# A nanobody against RelE, mutation by mutation

An arginine projects from the first strand of the RelE protein from Methanosarcinaceae, beside a helix lined with acidic side chains. This is the surface our nanobody faces. All structures here, and the effects of all mutations, are computed rather than measured.

Target: MYRIIYSPAAKRDLKRLPADVQDRVHDALEEIADDPYAHVKKLKTPYNSPIFAYRVGKYRVIMSIHDFELIILVLEVGDRKNIYRKF

Starting nanobody: QVQLQESGGGLVQPGGSLRLSCAASGFTFSKSAMYWVRQAPEKGLEWVSTIKSSSGSTYYADSVKGRFTVSRDNAKNTLYLQMNSLKPEDAAQYYCAKDKERFPGDPSLYRGQGTQVTVSS

Structure prediction before any mutation:
Amino acid sequence: MYRIIYSPAAKRDLKRLPADVQDRVHDALEEIADDPYAHVKKLKTPYNSPIFAYRVGKYRVIMSIHDFELIILVLEVGDRKNIYRKF
Amino acid sequence: QVQLQESGGGLVQPGGSLRLSCAASGFTFSKSAMYWVRQAPEKGLEWVSTIKSSSGSTYYADSVKGRFTVSRDNAKNTLYLQMNSLKPEDAAQYYCAKDKERFPGDPSLYRGQGTQVTVSS
């Protein structure tokens, strides 16, 4: 089972959201943490970096998955429209 | 302050059983996911088991599946690890652990001082 870790940027993103949305995002990630690859979509990136997306309501969670450490590193959380501009 | 106190370790023969306990205080135990991790001499920490707070779902490292059972008693603020069919490779210092915050920014954990499990003939 992967542990959920939040980058500084992801923490700032969460603080802008209502507390119930913060909880929904975390709980949704915890539900997939046993087998994240079965639930996430790999994004096309300029360097083919292993960056993944997962949808929680109108929000999209951007993450990297670290198999050796068994960590899901949350990179960004935001409205789906704004996140796509960065990738 | 978060306090975690492991107990129940000892010396056991291969194939034997032990039950570890972890007394917890200083946080809302029933709302925290809890972990068992272990460390053998000159090795890094190895994740052993997770028990979630809300669903009570349990997860195990492949090396212990079918032999170890994690459980919790929220009324007693206590985490347990039932270890059956113990092998020499299970010998380690065992720690109960929790995340330092709800949205952790790094992989570090609160853990207790641990309890030693020794498996020898």

That arginine, RelE's R3, initially meets binder Y35, D99, P107 and L109. In the binder's CDR3, F103 nestles among target Y6, L14, Q22 and H26, while CDR2 lies over target M1.

## P to S at position 104

Changing P to S at position 104 is disfavored by the calculation. This CDR3 proline rests against target I5 and Y6 and shares a backbone hydrogen bond with Y6. Serine keeps the bond but loses the packing, suggesting that the ring contributes surface, stiffness or both.

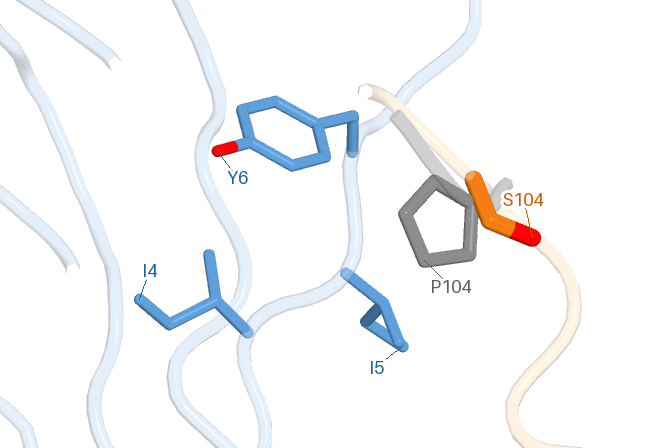
P to S at position 104, with the old side chain gray, the new one orange and target I4, I5 and Y6 blue. These views use one predicted model apiece and draw its polar contacts as dashes; the description keeps to bonds found in a majority of the models.

## K to R at position 52, P to G at position 104

The calculation strongly disfavors K to R at position 52 with P to G at position 104. K52, in CDR2, contacts target M1 and the backbone of E30. The variant cannot be placed reliably, so there are no new contacts to compare. Glycine may loosen CDR3, but neither mutation is isolated.

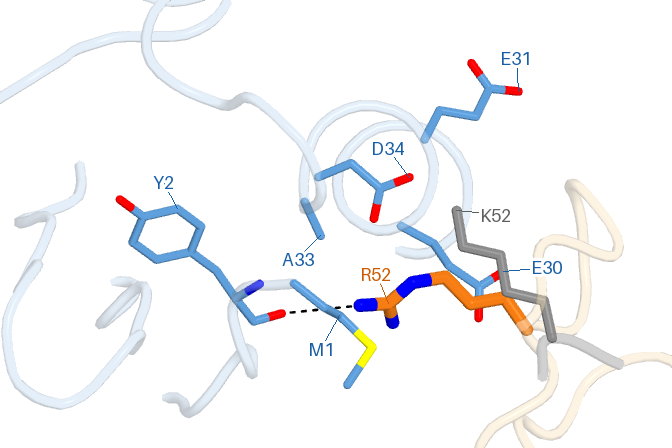
K to R at position 52, near target M1, E30 and D34.

## L to A at position 109

On its own, L to A at position 109 is strongly disfavored. The CDR3 leucine lies against target R3, and with alanine no dependable binding mode emerges. A methyl group is probably too small to cover the arginine or support the loop.

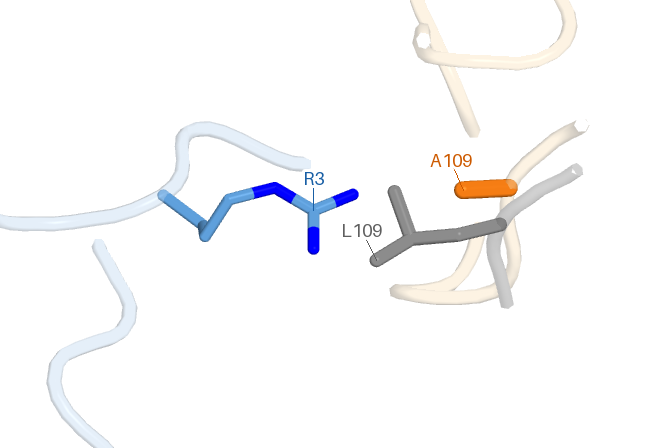
L to A at position 109, beside target R3.

## P to A at position 104, G to A at position 105

Together, P to A at position 104 and G to A at position 105 are disfavored. Like serine, binder A104 keeps the backbone bond to target Y6 but gives up the packing against I5 and Y6. Position 105 only grazes the target either way, so I suspect the missing proline.

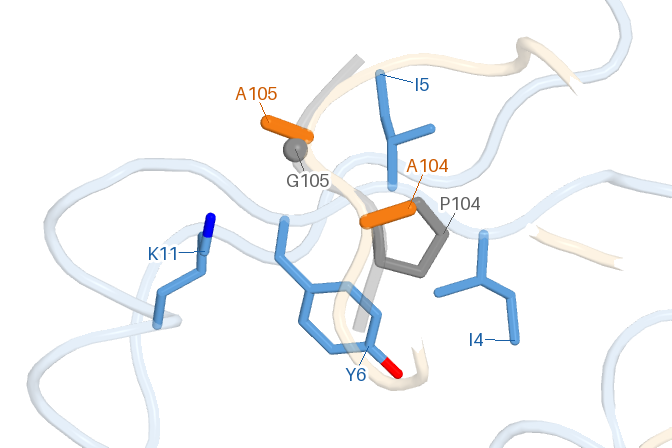
P to A at position 104 and G to A at position 105, with target I5, Y6 and K11.

## P to G at position 104, P to N at position 107

Combining P to G at position 104 with P to N at position 107 is heavily disfavored. Binder P107 touches target I71 and bonds to R3 through its backbone. Without both prolines the placement becomes uncertain, perhaps because CDR3 is too flexible.

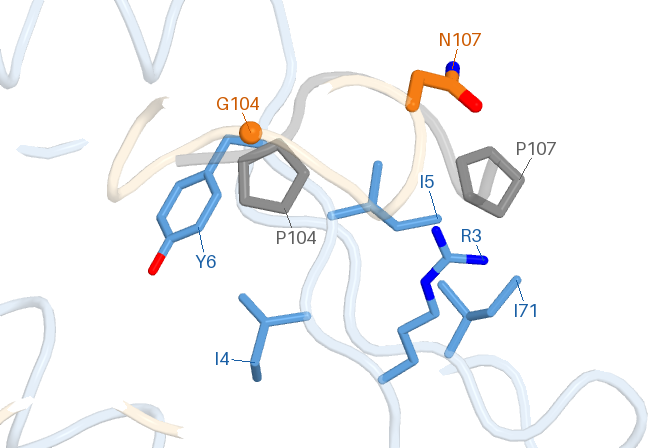
P to G at position 104 and P to N at position 107, with target R3, Y6 and I71.

## K to S at position 52, F to L at position 103

The calculation disfavors K to S at position 52 with F to L at position 103. Serine loses target M1 and the hydrogen bond to E30. Leucine keeps most of phenylalanine's neighbours but misses target Q22. Either loss of reach could be responsible.

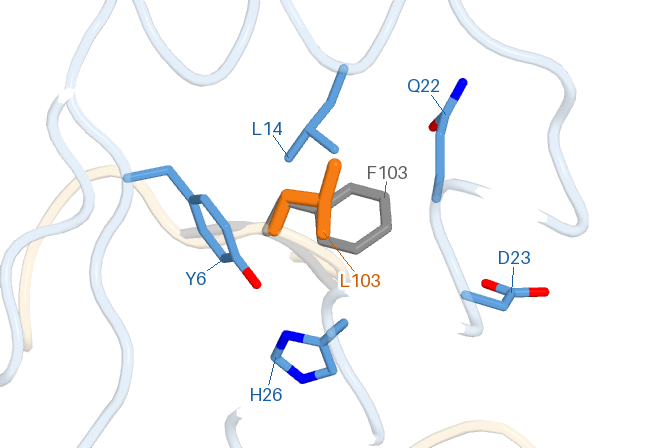
F to L at position 103, among target Y6, L14, Q22 and H26.

## S to Y at position 32, K to R at position 52

S to Y at position 32 with K to R at position 52 is favored, and this variant replaces the start as the running best. The arginine lies along target M1 and E30, while position 32, in CDR1, has no persistent contact before or after. Binder K31 gains a salt bridge to target D23, and binder Y35 a hydrogen bond to target R3. The loops may have resettled, through either mutation.

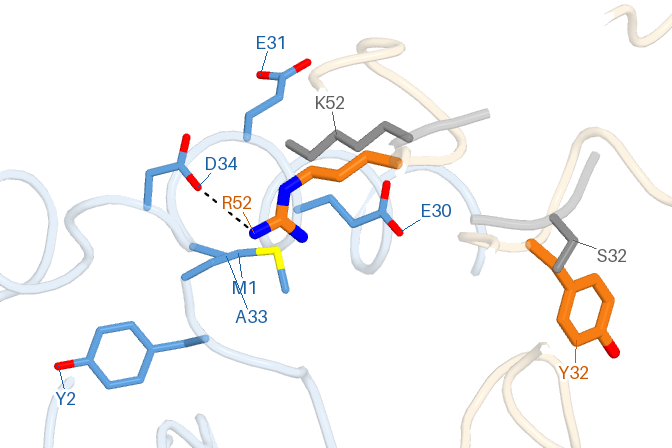
K to R at position 52 and S to Y at position 32, with target M1 and E30.

## S to H at position 53, G to Q at position 105

Against the new running best, S to H at position 53 with G to Q at position 105 is disfavored. The CDR2 serine bonds to target E30 through backbone and side chain, whereas histidine bonds to D27. Glutamine gains contact with target K11, but the exchange appears to be a poor one overall.

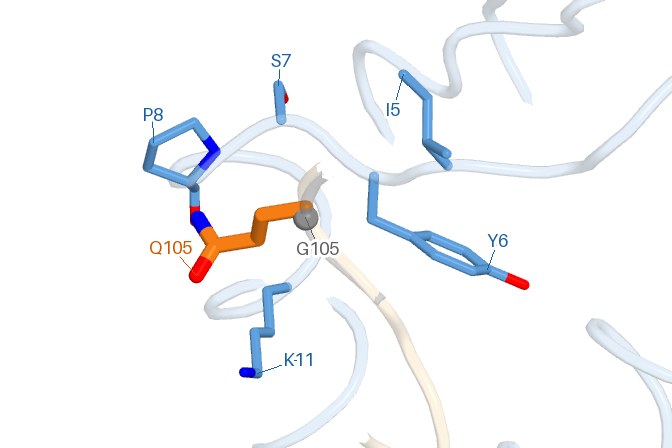
G to Q at position 105, near target Y6, P8 and K11.

## T to F at position 50, E to V at position 101

Pairing T to F at position 50 with E to V at position 101 is disfavored. Phenylalanine, in CDR2, meets target M1 just as threonine does. Valine removes CDR3's salt bridge to target K11, a plausible cost, though the added bulk at position 50 may also matter.

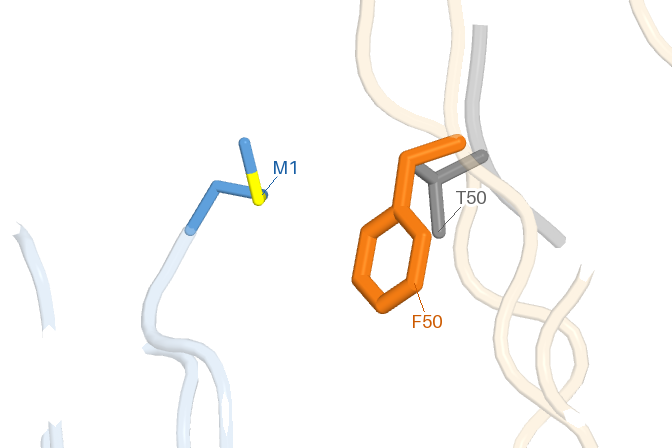
T to F at position 50, beside target M1.

## L to Y at position 109

The calculation is essentially indifferent to L to Y at position 109, so leucine stays. Tyrosine still leans on target R3 and adds a hydrogen bond to it. Considering alanine's result, bulk seems to matter more here than that bond.

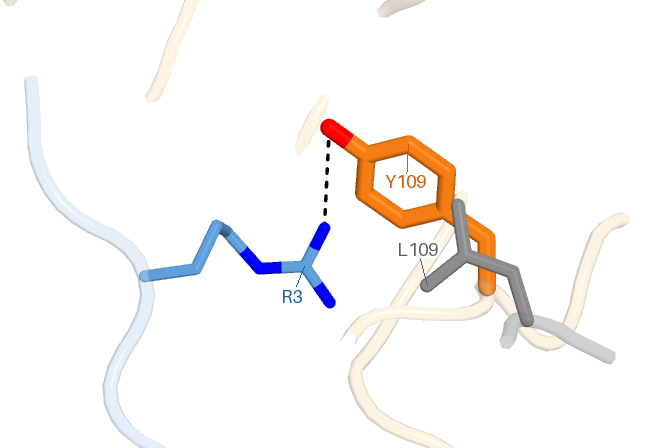
L to Y at position 109, beside target R3.

## R to L at position 52, D to Y at position 99

R to L at position 52 with D to Y at position 99 is strongly disfavored. Leucine touches target E30 and E31 but leaves M1. Tyrosine trades the CDR3 aspartate's salt bridge with target R3 for simple packing, and binder Y35 loses that arginine altogether. Crowding by the new ring is one possible reading.

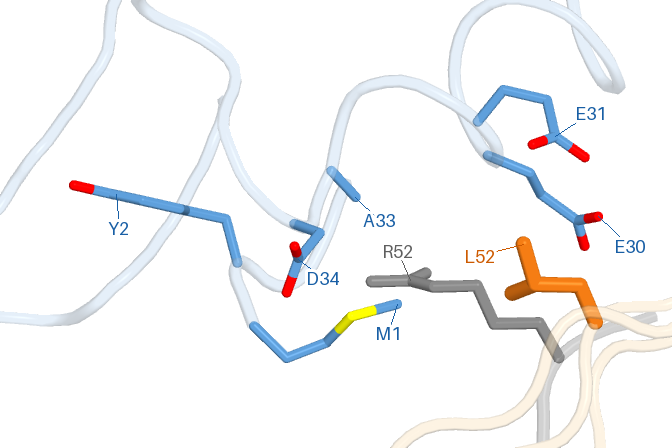
R to L at position 52, with target M1, E30 and E31.

## S to T at position 55

Changing S to T at position 55 is about neutral, and serine is retained. This CDR2 serine has no lasting target contact, and threonine merely brushes target E31, as one might expect at the rim of an interface.

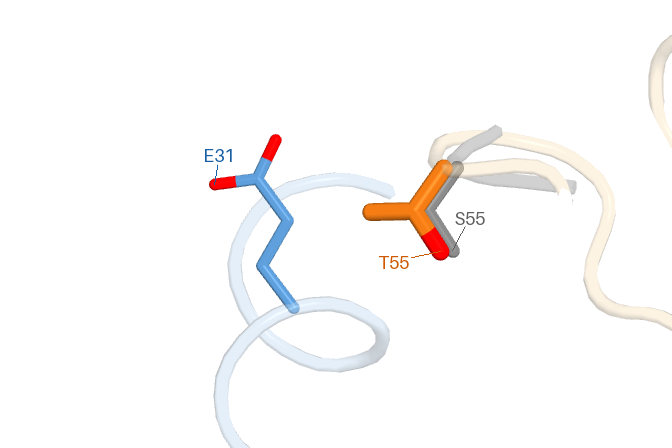
S to T at position 55, near target E31.

## Y to M at position 59, L to Q at position 109

The calculation disfavors Y to M at position 59 with L to Q at position 109. Both keep their target partners: M1 and D34 for the CDR2 methionine, R3 for glutamine. Elsewhere, binder K31 loses its salt bridge and binder Y35 its hydrogen bond. The cost may be indirect, since the local contacts do not explain it.

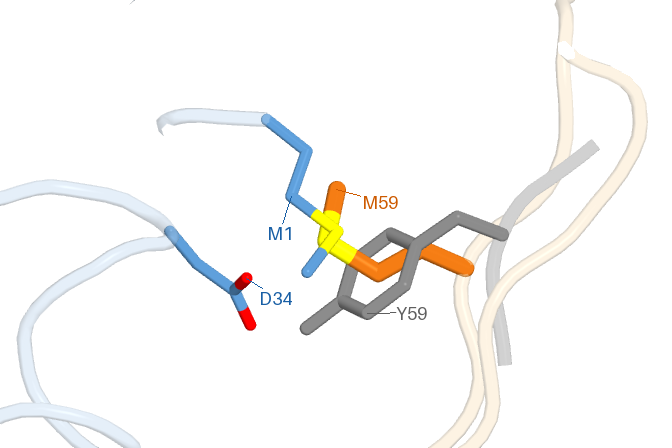
Y to M at position 59, with target M1 and D34.

## E to N at position 101, P to G at position 104

E to N at position 101 with P to G at position 104 is heavily disfavored. The mutations remove the charge paired with target K11 and the ring resting on I5 and Y6. As in the earlier steps with glycine at 104, the modelled complex is too uncertain to interpret.

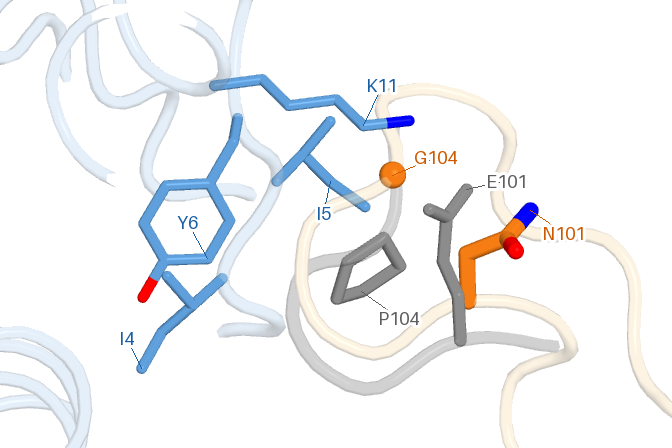
P to G at position 104 and E to N at position 101, with target I5, Y6 and K11.

## R to T at position 52, Y to R at position 59

The calculation favors R to T at position 52 with Y to R at position 59, and both join the running best. Threonine sits against target D27, while the new arginine forms a salt bridge with target D34 and bonds to the backbone of E31. Binder Y35 shifts from target R3 to M1 and E30. Positive charge may be better placed at 59 on this acidic surface, although the mutations are not tested separately.

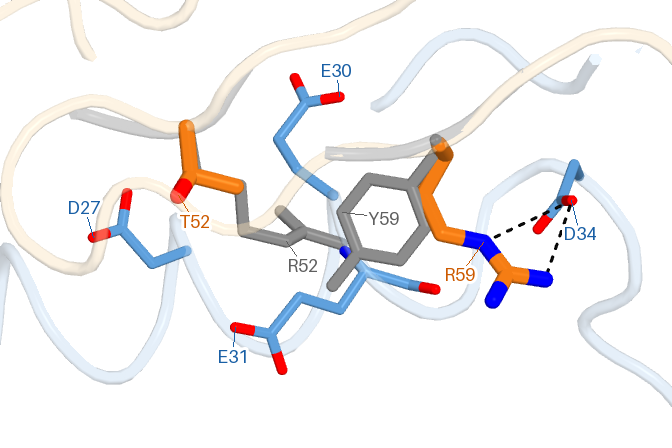
R to T at position 52 and Y to R at position 59, with the old binder laid onto the new pose beside target D27, E30, E31 and D34.

## D to T at position 99

D to T at position 99 is favored and carried forward. Aspartate forms a salt bridge with target R3 but also sits close to the negative E30. Threonine scarcely reaches R3, so relief of that repulsion probably outweighs the lost bridge. Tyrosine also removes the charge, but it is much larger and comes with another mutation on an earlier design. Meanwhile binder A33 gains a backbone bond to target H26, and binder E101 loses its bridge to target K11.

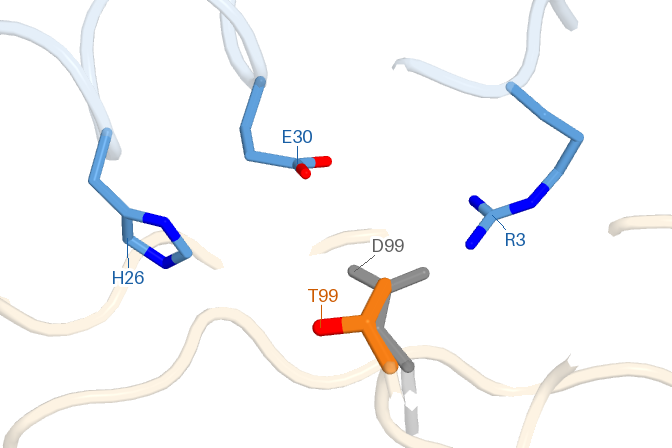
D to T at position 99, with target R3, H26 and E30.

## The resulting design

The overall best carries S to Y at position 32, K to T at position 52, Y to R at position 59 and D to T at position 99. It is strongly favored over the start, and its interface is confidently predicted.

Final nanobody: QVQLQESGGGLVQPGGSLRLSCAASGFTFSKYAMYWVRQAPEKGLEWVSTITSSSGSTRYADSVKGRFTVSRDNAKNTLYLQMNSLKPEDAAQYYCAKTKERFPGDPSLYRGQGTQVTVSS

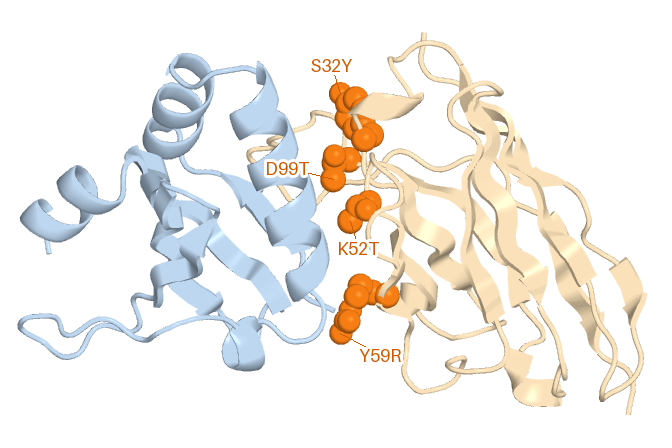
The whole final complex, with the target pale blue, the binder pale orange and side chains that differ from the start as orange spheres.

## What RelE wants from a binder

Along RelE's acidic face, the predictions favor positive charges and hydrogen-bond donors. Binder K31 and R102 pair with target D23, binder R59 with target D34, binder S53 and S54 with target D27, and binder Y35 with target E30. Threonine suits position 52 when arginine occupies 59, and in that setting a small neutral residue is preferred to aspartate at 99.

Along the strand, they favor a shaped, largely nonpolar CDR3: aromatic F103 against target Y6 and the neighbouring helices, prolines at 104 and 107, and leucine or tyrosine at 109 to cover target R3.

They argue most directly against replacing binder P104 or trimming position 109 to alanine. Bulky residues at 50, 53 and 99 are also suspect, though only from paired mutations. An added polar bond need not improve predicted binding, and a salt bridge can be worth giving up when it holds an acid beside one of RelE's own.